Walking Through Mutations in an Antibody Fv Against Ribosome Silencing Factor

The target is the ribosome silencing factor from Acinetobacter, possibly a single domain of it: MQAITKKQLLELVNAEVDKLIEDDETLVISDVKQEGHIFVFYADDLLNNPERIILAQEIIEKVEPLFRGKYILID
The starting antibody, each chain numbered sequentially from its first residue: VH: EVQLVESGGGLVKPGGSLKLSCAASGFTFSKNDMSWVRQSPEKRLEWVAEVDSKDGDTYYPDTLTGRFTISRDNAKNTLYLEMTSLRSEDTAMYYCASSDDTDEYWGQGTLVTVSA VL: DIVMTQSPSSLAVSVGEKVTMSCRSSQSLRGNLEFAYGLAWFQQKPGQSPKMLIYWAFFRASGVPDRFTGSGSGTDFTLTISSVQAEDLAVYYCKQTLNGRTFGGGTKLEIK

Structure prediction before any mutation:
């Protein structure tokens, strides 16, 4: 596993997110925490907009496997 | 309006077989995950099978592996459950359910009774 | 796999009272996205099939009244009915959807 900062990981994650979202969609992963064996991703205004959670969940299901088991957060 | 109508339930002896059907309407059948859930006379709910919409992969709880087979026919908007080697503990109401990320719809169920 | 335990098994309240009921999982139900826990709540009125009330622990399904609220995190989840109505007479089930599908044993709500 490679050590990585939160800022570096978010840059990589958002680059993958940007590949998957459609032109009229916006999604930015704003934070990440490592809880045991998994990454937990955060995006703005999820609770106030169920449609954003649906989009975020669909995207994260495709993106998270690209990072699973490769990195450990140092901050 | 989403509708799910189960059929094919009935009385069967232990060791017997039965095939349930669920006719679906009111949504794009091929885009939803489909499942069977049963409810015992004691009102316990147990998921018994699922077939996903993405790959058509099937999933079963370990306790039922090898006895039940789920399948779907997207051309007919119909879900099936083949049950073999039936036991008295398989007596239950069998519900068809349709899921997307935020919604889950259930039919009225079809009763299966396994009794000597 | 993941065992779901509900408590209490039954309770009785008067119309207008606040009700809480508990659902615990043998493992964390946290997924990879904040607020998307693999936990749903269902209501089954007498003689009816189950109906989804809450998905992803917190979000009301379409047509579900505001008096129903889901809360919790990790392994501990609560369904709250802020002011019980007569039509809320039902059995309430939680279901985990993180790995396979597992229901709790249910909480029977009775109206005094």
């Amino acid at each position: 596993m490679q050590a990585i900062t939160k800022k570096q990981l978010l840059e990589l994650v958002n680059a993958e997110v940007d590949k998957l979202i459609e032109d009229d969609e916006t999604l930015v992963i704003s934070d990440v925490k490592q809880e045991g064996h998994i990454f937990v991703f955060y995006a703005d205004d999820l609770l106030n907009n169920p449609e954003r959670i649906i989009l975020a969940q669909e995207i994260i299901e495709k993106v998270e496997p690209l990072f699973r088991g490769k990195y450990i957060l140092i901050d | 309006e989403v509708q799910l109508v189960e059929s094919g339930g009935g009385l069967v002896k232990p060791g017997g077989s039965l095939k349930l059907s669920c006719a679906a309407s009111g949504f794009t059948f091929s885009k939803n995950d489909m499942s069977w859930v049963r409810q015992s006379p004691e009102k316990r709910l147990e998921w018994v099978a699922e077939v996903d919409s993405k790959d058509g992969d099937t999933y079963y709880p370990d306790t039922l592996t090898g006895r039940f087979t789920i399948s779907r026919d997207n051309a007919k908007n119909t879900l099936y459950l083949e049950m073999t080697s039936l036991r008295s503990e398989d007596t239950a109401m069998y519900y068809c359910a349709s899921s997307d990320d935020t919604d889950e719809y259930w039919g009225q169920g079809t009763l299966v009774t396994v009794s000597a | 796999d993941i065992v779901m335990t509900q408590s209490p098994s039954s309770l009785a309240v008067s119309v207008g009272e606040k009700v809480t009921m508990s659902c615990r999982s043998s493992q964390s139900l946290r997924g990879n996205l904040e607020f998307a826990y693999g936990l749903a709540w269902f209501q089954q009125k007498p003689g009816q099939s189950p109906k989804m009330l809450i998905y992803w622990a917190f979000f009301r399904a379409s047509g579900v009244p505001d008096r129903f609220t889901g809360s919790g995190s990790g392994t501990d989840f609560t369904l709250t009915i802020s002011s019980v109505q007569a039509e809320d007479l039902a059995v309430y089930y939680c279901k985990q959807t993180l790995n396979g599908r597992t229901f709790g044993g249910g909480t029977k709500l009775e109206i005094k």
The structures and the outcomes below are all computed predictions; no binding was measured.

1. The first mutant carried light-chain R30K, and predicted affinity was lower. In the parent sequence, R30 formed a salt bridge with target E35 and lay against E35 and V40. K30 kept the salt bridge and the contact with V40. Both side chains are positively charged, and the small change in contacts does not clearly explain the loss. The parent sequence stayed as it was.

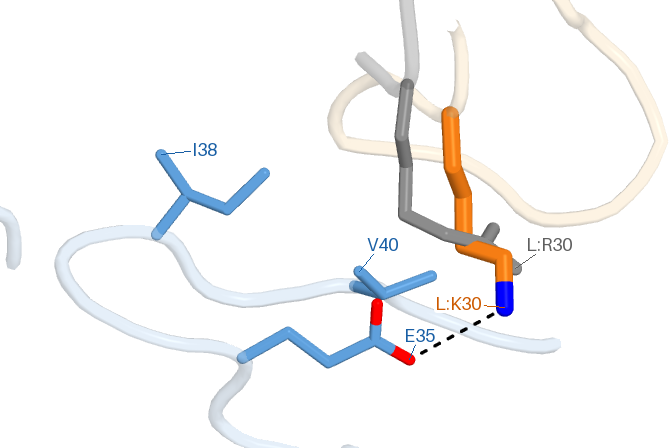
Light-chain R30K near target residues E35, I38 and V40, with the old side chain in gray, the new one in orange and the target's residues in blue. Here and below, any dashes link polar atoms that lie close in one sampled model; the text counts only contacts that most of the models share.

2. Heavy-chain T102V and light-chain E34Y were made together, and the modelled interaction got much weaker. Before, T102 touched target I54, while E34 rested on Y42 and shared a backbone-to-backbone hydrogen bond with F41. The model could place neither new side chain with confidence. Because the mutations came as a pair, the loss cannot be assigned to either one, and neither was kept.

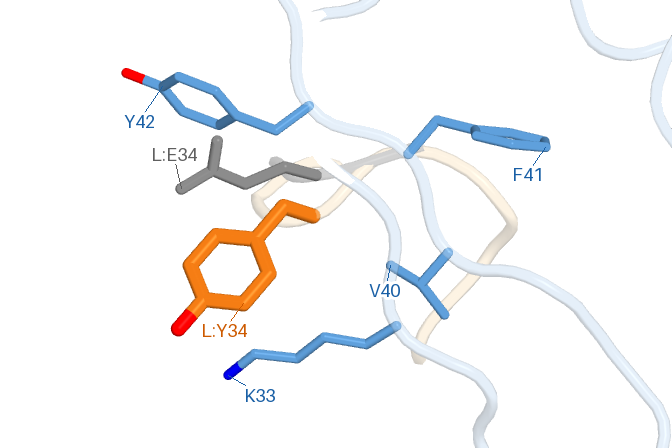
Light-chain E34Y, with target residues K33, V40, F41 and Y42.

3. Light-chain F35I was disfavored by the calculation. F35 had laid its aromatic ring against target L47, a greasy contact. I35 is also hydrophobic but smaller and not aromatic, and its position was not predicted confidently. A likely reason is that it covered less of the target's hydrophobic surface. F35 remained in the parent sequence.

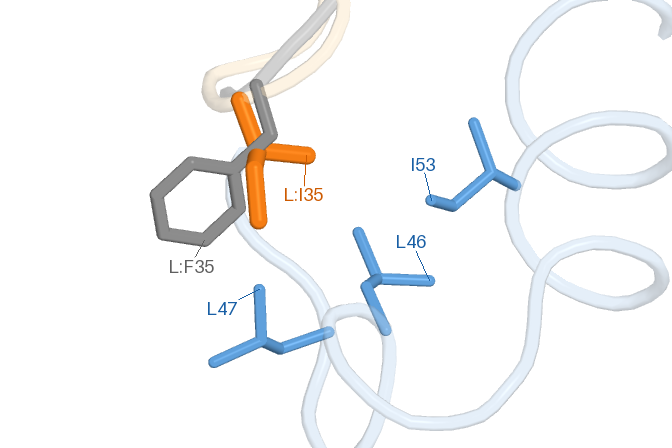
Light-chain F35I, with target residues L46, L47 and I53.

4. Light-chain N32Y was predicted to diminish binding. N32 had been busy: its side chain hydrogen-bonded to the backbone of target F39, its backbone paired with that of F41, and it also sat against E64. Y32 had no reliably modelled position. Tyrosine is much larger than asparagine, so it may simply have been too bulky for this spot. The parent sequence kept N32.

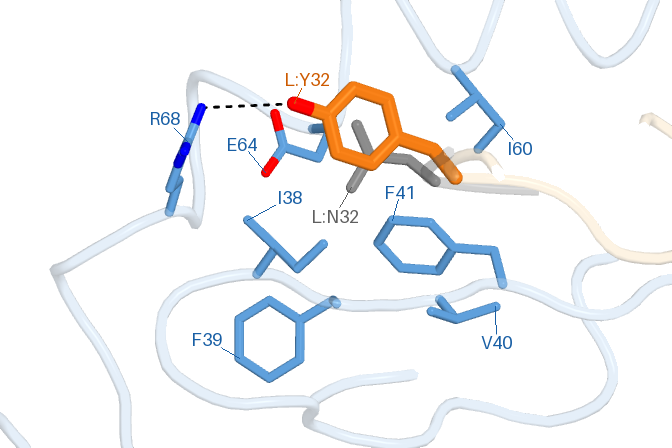
Light-chain N32Y, with target residues I38, F39, V40, F41, I60, E64 and R68.

5. Heavy-chain D101K was predicted to boost binding, so this mutant became the new parent sequence. D101 had placed a negative charge close to target E58, which is also negative. K101 reversed that charge, though its only direct contact was a marginal one with E61. The gain probably came from replacing repulsion with attraction in an acidic patch. Elsewhere, light-chain R30 picked up a hydrogen bond to target Y42.

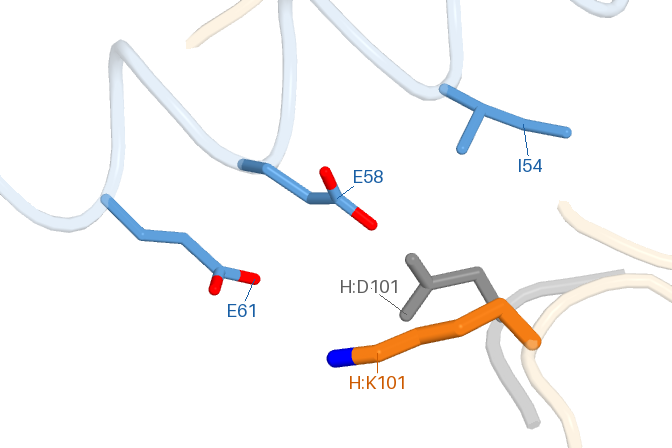
Heavy-chain D101K, with target residues I54, E58 and E61.

6. Light-chain N32W and L33I were combined, and predicted affinity was far lower. N32 still made its hydrogen bonds to F39 and F41 in the parent sequence, and L33 nestled among target L46, A56 and Q57. Neither W32 nor I33 settled into a trustworthy position. The bulk of tryptophan may have contributed, but the pair does not show which mutation did the harm. Both were dropped.

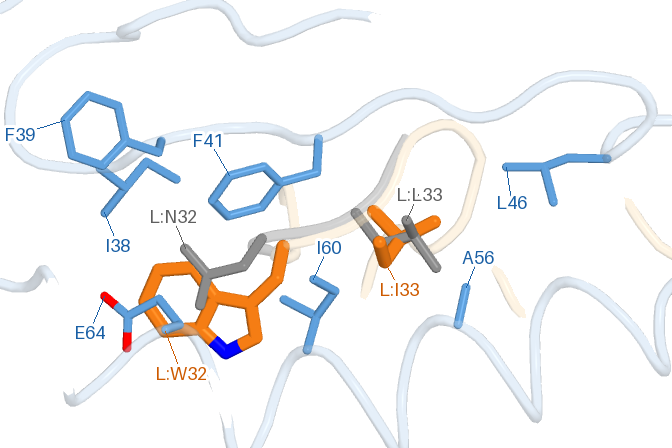
Light-chain N32W/L33I, with target residues I38, F39, F41, L46, A56, I60 and E64.

7. With light-chain G31T and N32P introduced together, the modelled interaction got stronger, and both mutations were carried forward. T31 made only a slight contact with target V40. P32 gave up the side-chain hydrogen bond to F39 but kept the backbone pairing with F41 and the contact with E64. Neighboring L33 now reached I60, while R30 lost its hydrogen bond to Y42. These mixed changes do not settle why the pair was favored, or which member mattered more.

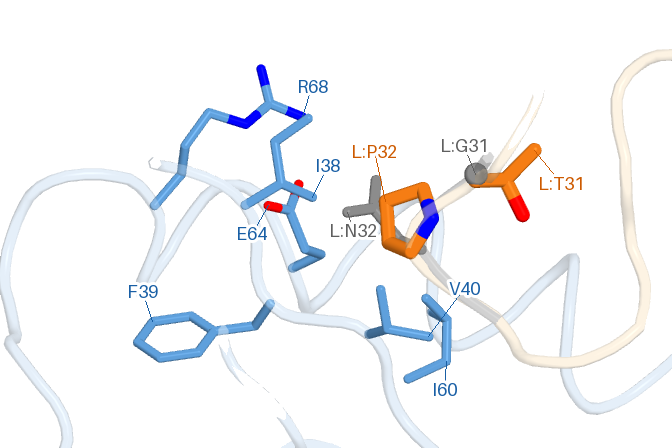
Light-chain G31T/N32P, with target residues I38, F39, V40, I60, E64 and R68.

8. Light-chain P32V, tried on the new parent sequence, was strongly disfavored by the calculation. On paper V32 looked sound: it preserved the backbone hydrogen bond with F41 and the contact with E64, and added one with target I60. L33, however, lost its own contact with I60, and R30 ended up near target K33, another positive charge. The contacts at position 32 do not explain so large a drop. P32 was retained.

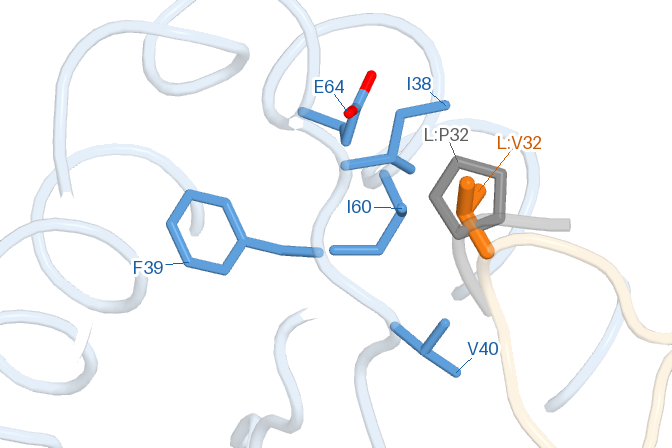
Light-chain P32V, with target residues I38, F39, V40, I60 and E64.

9. Light-chain F59I was predicted to weaken binding greatly. F59 had pressed its ring against target L47, P50 and I53, a hydrophobic cluster. I59 could not be placed with confidence. As at position 35, the smaller, non-aromatic side chain probably filled the space less well. The parent sequence was unchanged.

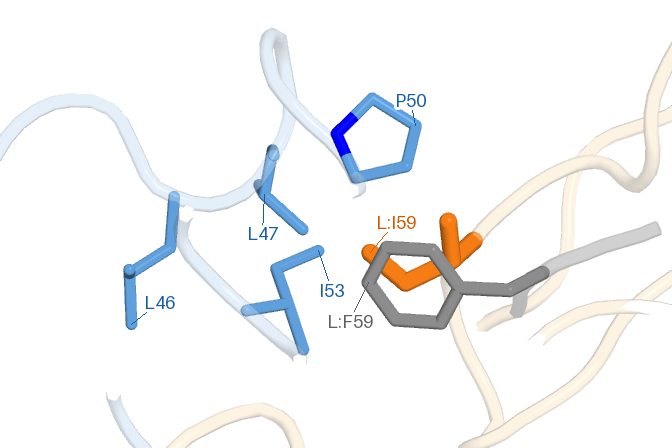
Light-chain F59I, with target residues L46, L47, P50 and I53.

10. Light-chain L33F and F35W, made together, brought a large predicted loss of affinity. L33 had touched target L46, A56, Q57 and I60, and F35 had covered L46 and L47. Both replacements were larger, and the model was unsure where either belonged. Overcrowding is a reasonable guess, but this mutant alone cannot say which residue caused it. Neither mutation was adopted.

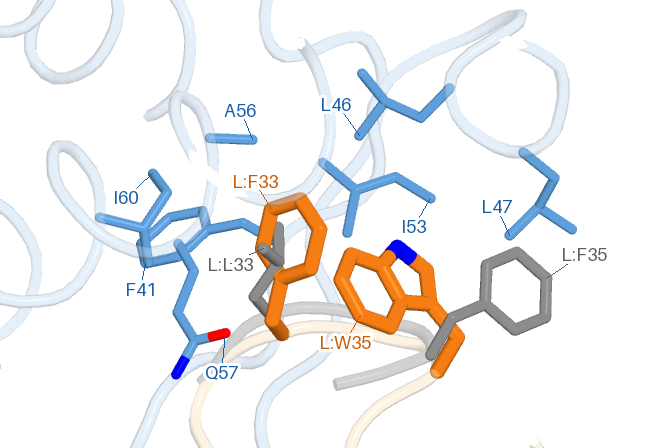
Light-chain L33F/F35W, with target residues F41, L46, L47, I53, A56, Q57 and I60.

11. Light-chain E34D made the modelled interaction much weaker. E34 had rested against target Y42, and its backbone had paired with that of F41. Aspartate carries the same negative charge on a shorter side chain, yet D34 had no dependable position. Since charge was conserved, the lost length is the likelier culprit. E34 stayed.

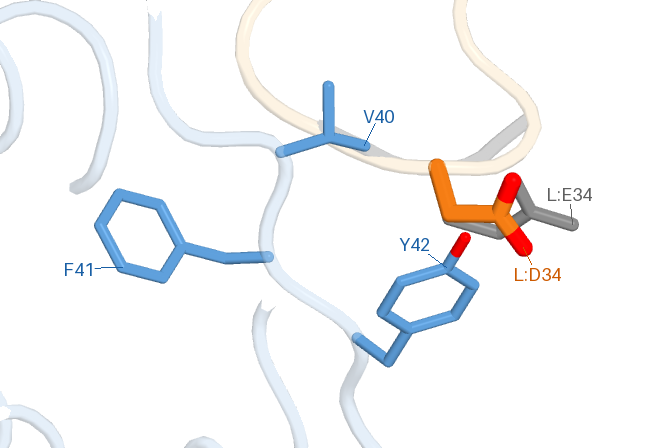
Light-chain E34D, with target residues V40, F41 and Y42.

12. Heavy-chain K101H was heavily disfavored by the calculation. K101 had been lying against target E58, whereas H101 made no lasting contact with the target. Histidine is shorter than lysine and mostly uncharged at neutral pH, so it probably offered less attraction to the acidic residues here. The parent sequence held on to K101.

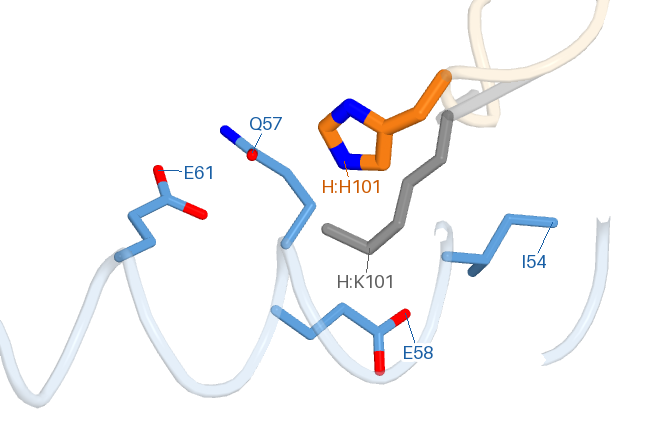
Heavy-chain K101H, with target residues I54, Q57, E58 and E61.

13. Light-chain L33F, now tested by itself, was again predicted to diminish binding severely. F33 kept all of L33's contacts, with target L46, A56, Q57 and I60, and added I53. Its neighbors paid for this: light-chain W56 lost I53 and I54, and F58 lost L47. The larger ring probably crowded them out. L33 was kept.

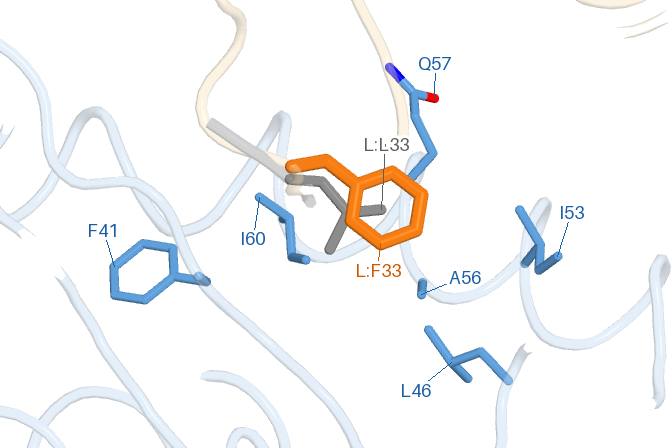
Light-chain L33F, with target residues F41, L46, I53, A56, Q57 and I60.

14. For light-chain P32L, predicted affinity was far lower. Like V32 before it, L32 held the backbone hydrogen bond with F41 and the contact with E64, and gained one with target I60. Nearby, L33 lost I60 and F58 lost L47. Those losses may have mattered, but the contacts do not fully account for the result. P32 remained in place.

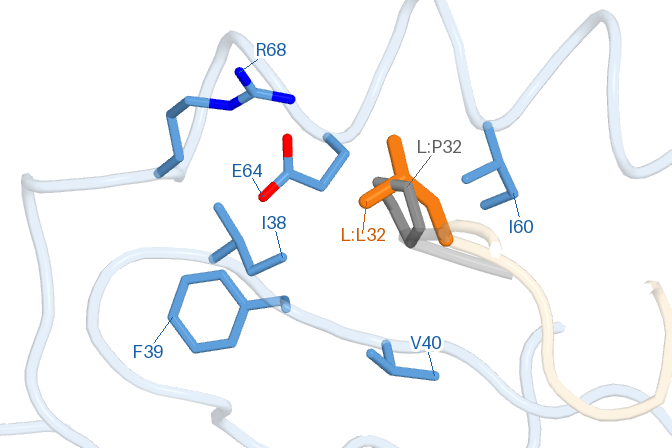
Light-chain P32L, with target residues I38, F39, V40, I60, E64 and R68.

15. Light-chain R30Y gave a weaker modelled interaction. R30's salt bridge with target E35 disappeared, and Y30 leaned on Y42 instead. The whole binding pose shifted: heavy-chain K54 gained a salt bridge with E61, but heavy-chain T102 lost I54, and light-chain P32 lost both F41 and E64. Loss of the positive charge facing E35 is a plausible cause. The mutation was not kept.

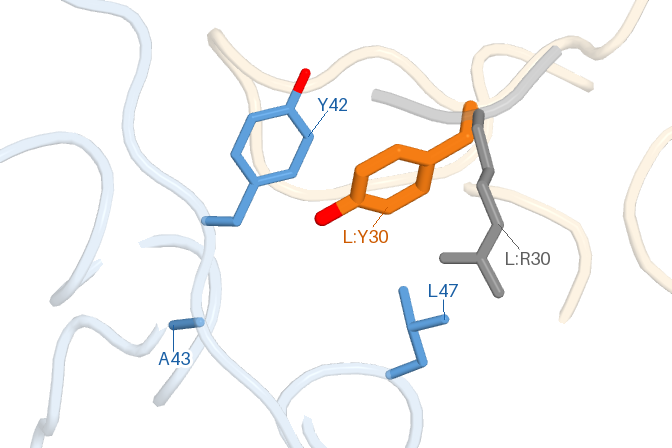
Light-chain R30Y, with the old binder laid onto the new pose and target residues Y42, A43 and L47.

16. Light-chain A36L was predicted to cut binding sharply. A36 had only grazed target I53, while L36 made fuller contact with I53 and Q57. Even so, light-chain F58 lost its contact with L47. The extra bulk probably disturbed a closely fitted region, costing more than the new contacts returned. A36 was retained.

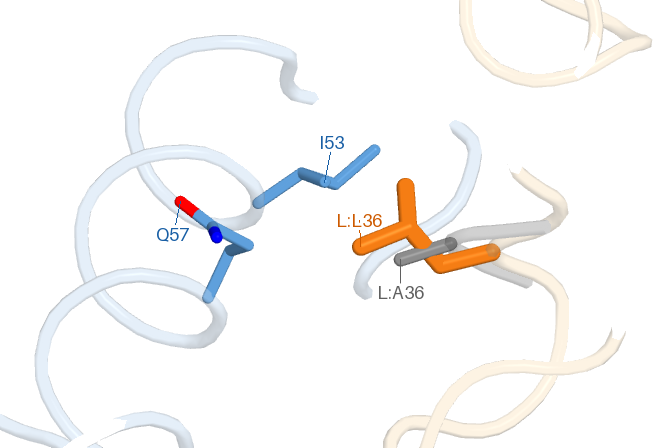
Light-chain A36L, with target residues I53 and Q57.

17. Light-chain R30K returned, this time on the improved parent sequence, and it was predicted to boost binding. K30 preserved both the salt bridge and the close contact with target E35. The same mutation had been disfavored on the starting antibody, so its effect seems to depend on the surrounding sequence. The contacts, identical before and after, do not reveal why. K30 was carried forward.

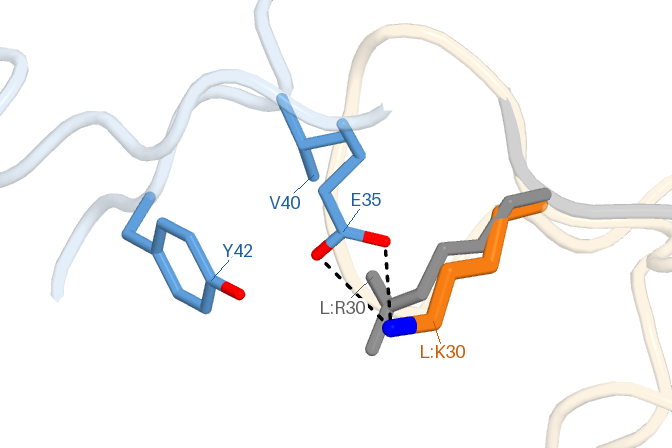
Light-chain R30K on the later parent sequence, with target residues E35, V40 and Y42.

The best design overall was this last mutant, carrying heavy-chain D101K and light-chain R30K/G31T/N32P. Its predicted affinity was far higher than that of the starting antibody: VH: EVQLVESGGGLVKPGGSLKLSCAASGFTFSKNDMSWVRQSPEKRLEWVAEVDSKDGDTYYPDTLTGRFTISRDNAKNTLYLEMTSLRSEDTAMYYCASSDKTDEYWGQGTLVTVSA VL: DIVMTQSPSSLAVSVGEKVTMSCRSSQSLKTPLEFAYGLAWFQQKPGQSPKMLIYWAFFRASGVPDRFTGSGSGTDFTLTISSVQAEDLAVYYCKQTLNGRTFGGGTKLEIK

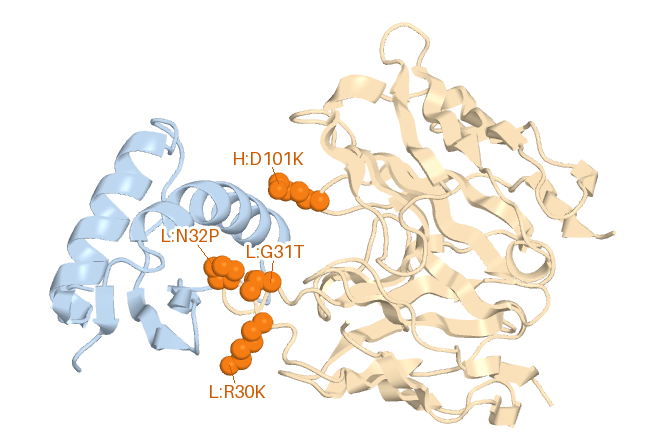
The whole final complex, with the target in pale blue, the binder in pale orange and the side chains that differ from the start as orange spheres.

What this target wants from a binder

The predictions favor a binder that matches two features of this target: acidic residues and a hydrophobic surface. Heavy-chain position 101 favors lysine, which in the final model reached E58, E61 and Q57; aspartate and histidine both fared worse. Light-chain position 30 favors a positive charge facing E35, with the choice between lysine and arginine depending on the background.

The hydrophobic surface, built around L46, L47, P50, I53 and I54, is met by light-chain L33, F35, W56, F58 and F59. The predictions favor keeping F35 and F59 aromatic, since isoleucine weakened each, and keeping L33 no larger, since phenylalanine displaced its neighbors. A36 should stay small. W56 and F58 were never varied, so their importance is inferred from contacts alone.

At light-chain position 34, glutamate is favored over the shorter aspartate. Position 32 favors proline alongside T31, although the two were never separated; valine and leucine did poorly there even with their local contacts intact. Tryptophan at 35, isoleucine at 33 and valine at heavy-chain 102 were tried only in combinations, so the case against each remains open.

The broader lesson is that an added contact is not always a predicted gain. In this tightly fitted interface, the predictions favor charge complementarity and side chains that leave room for their neighbors.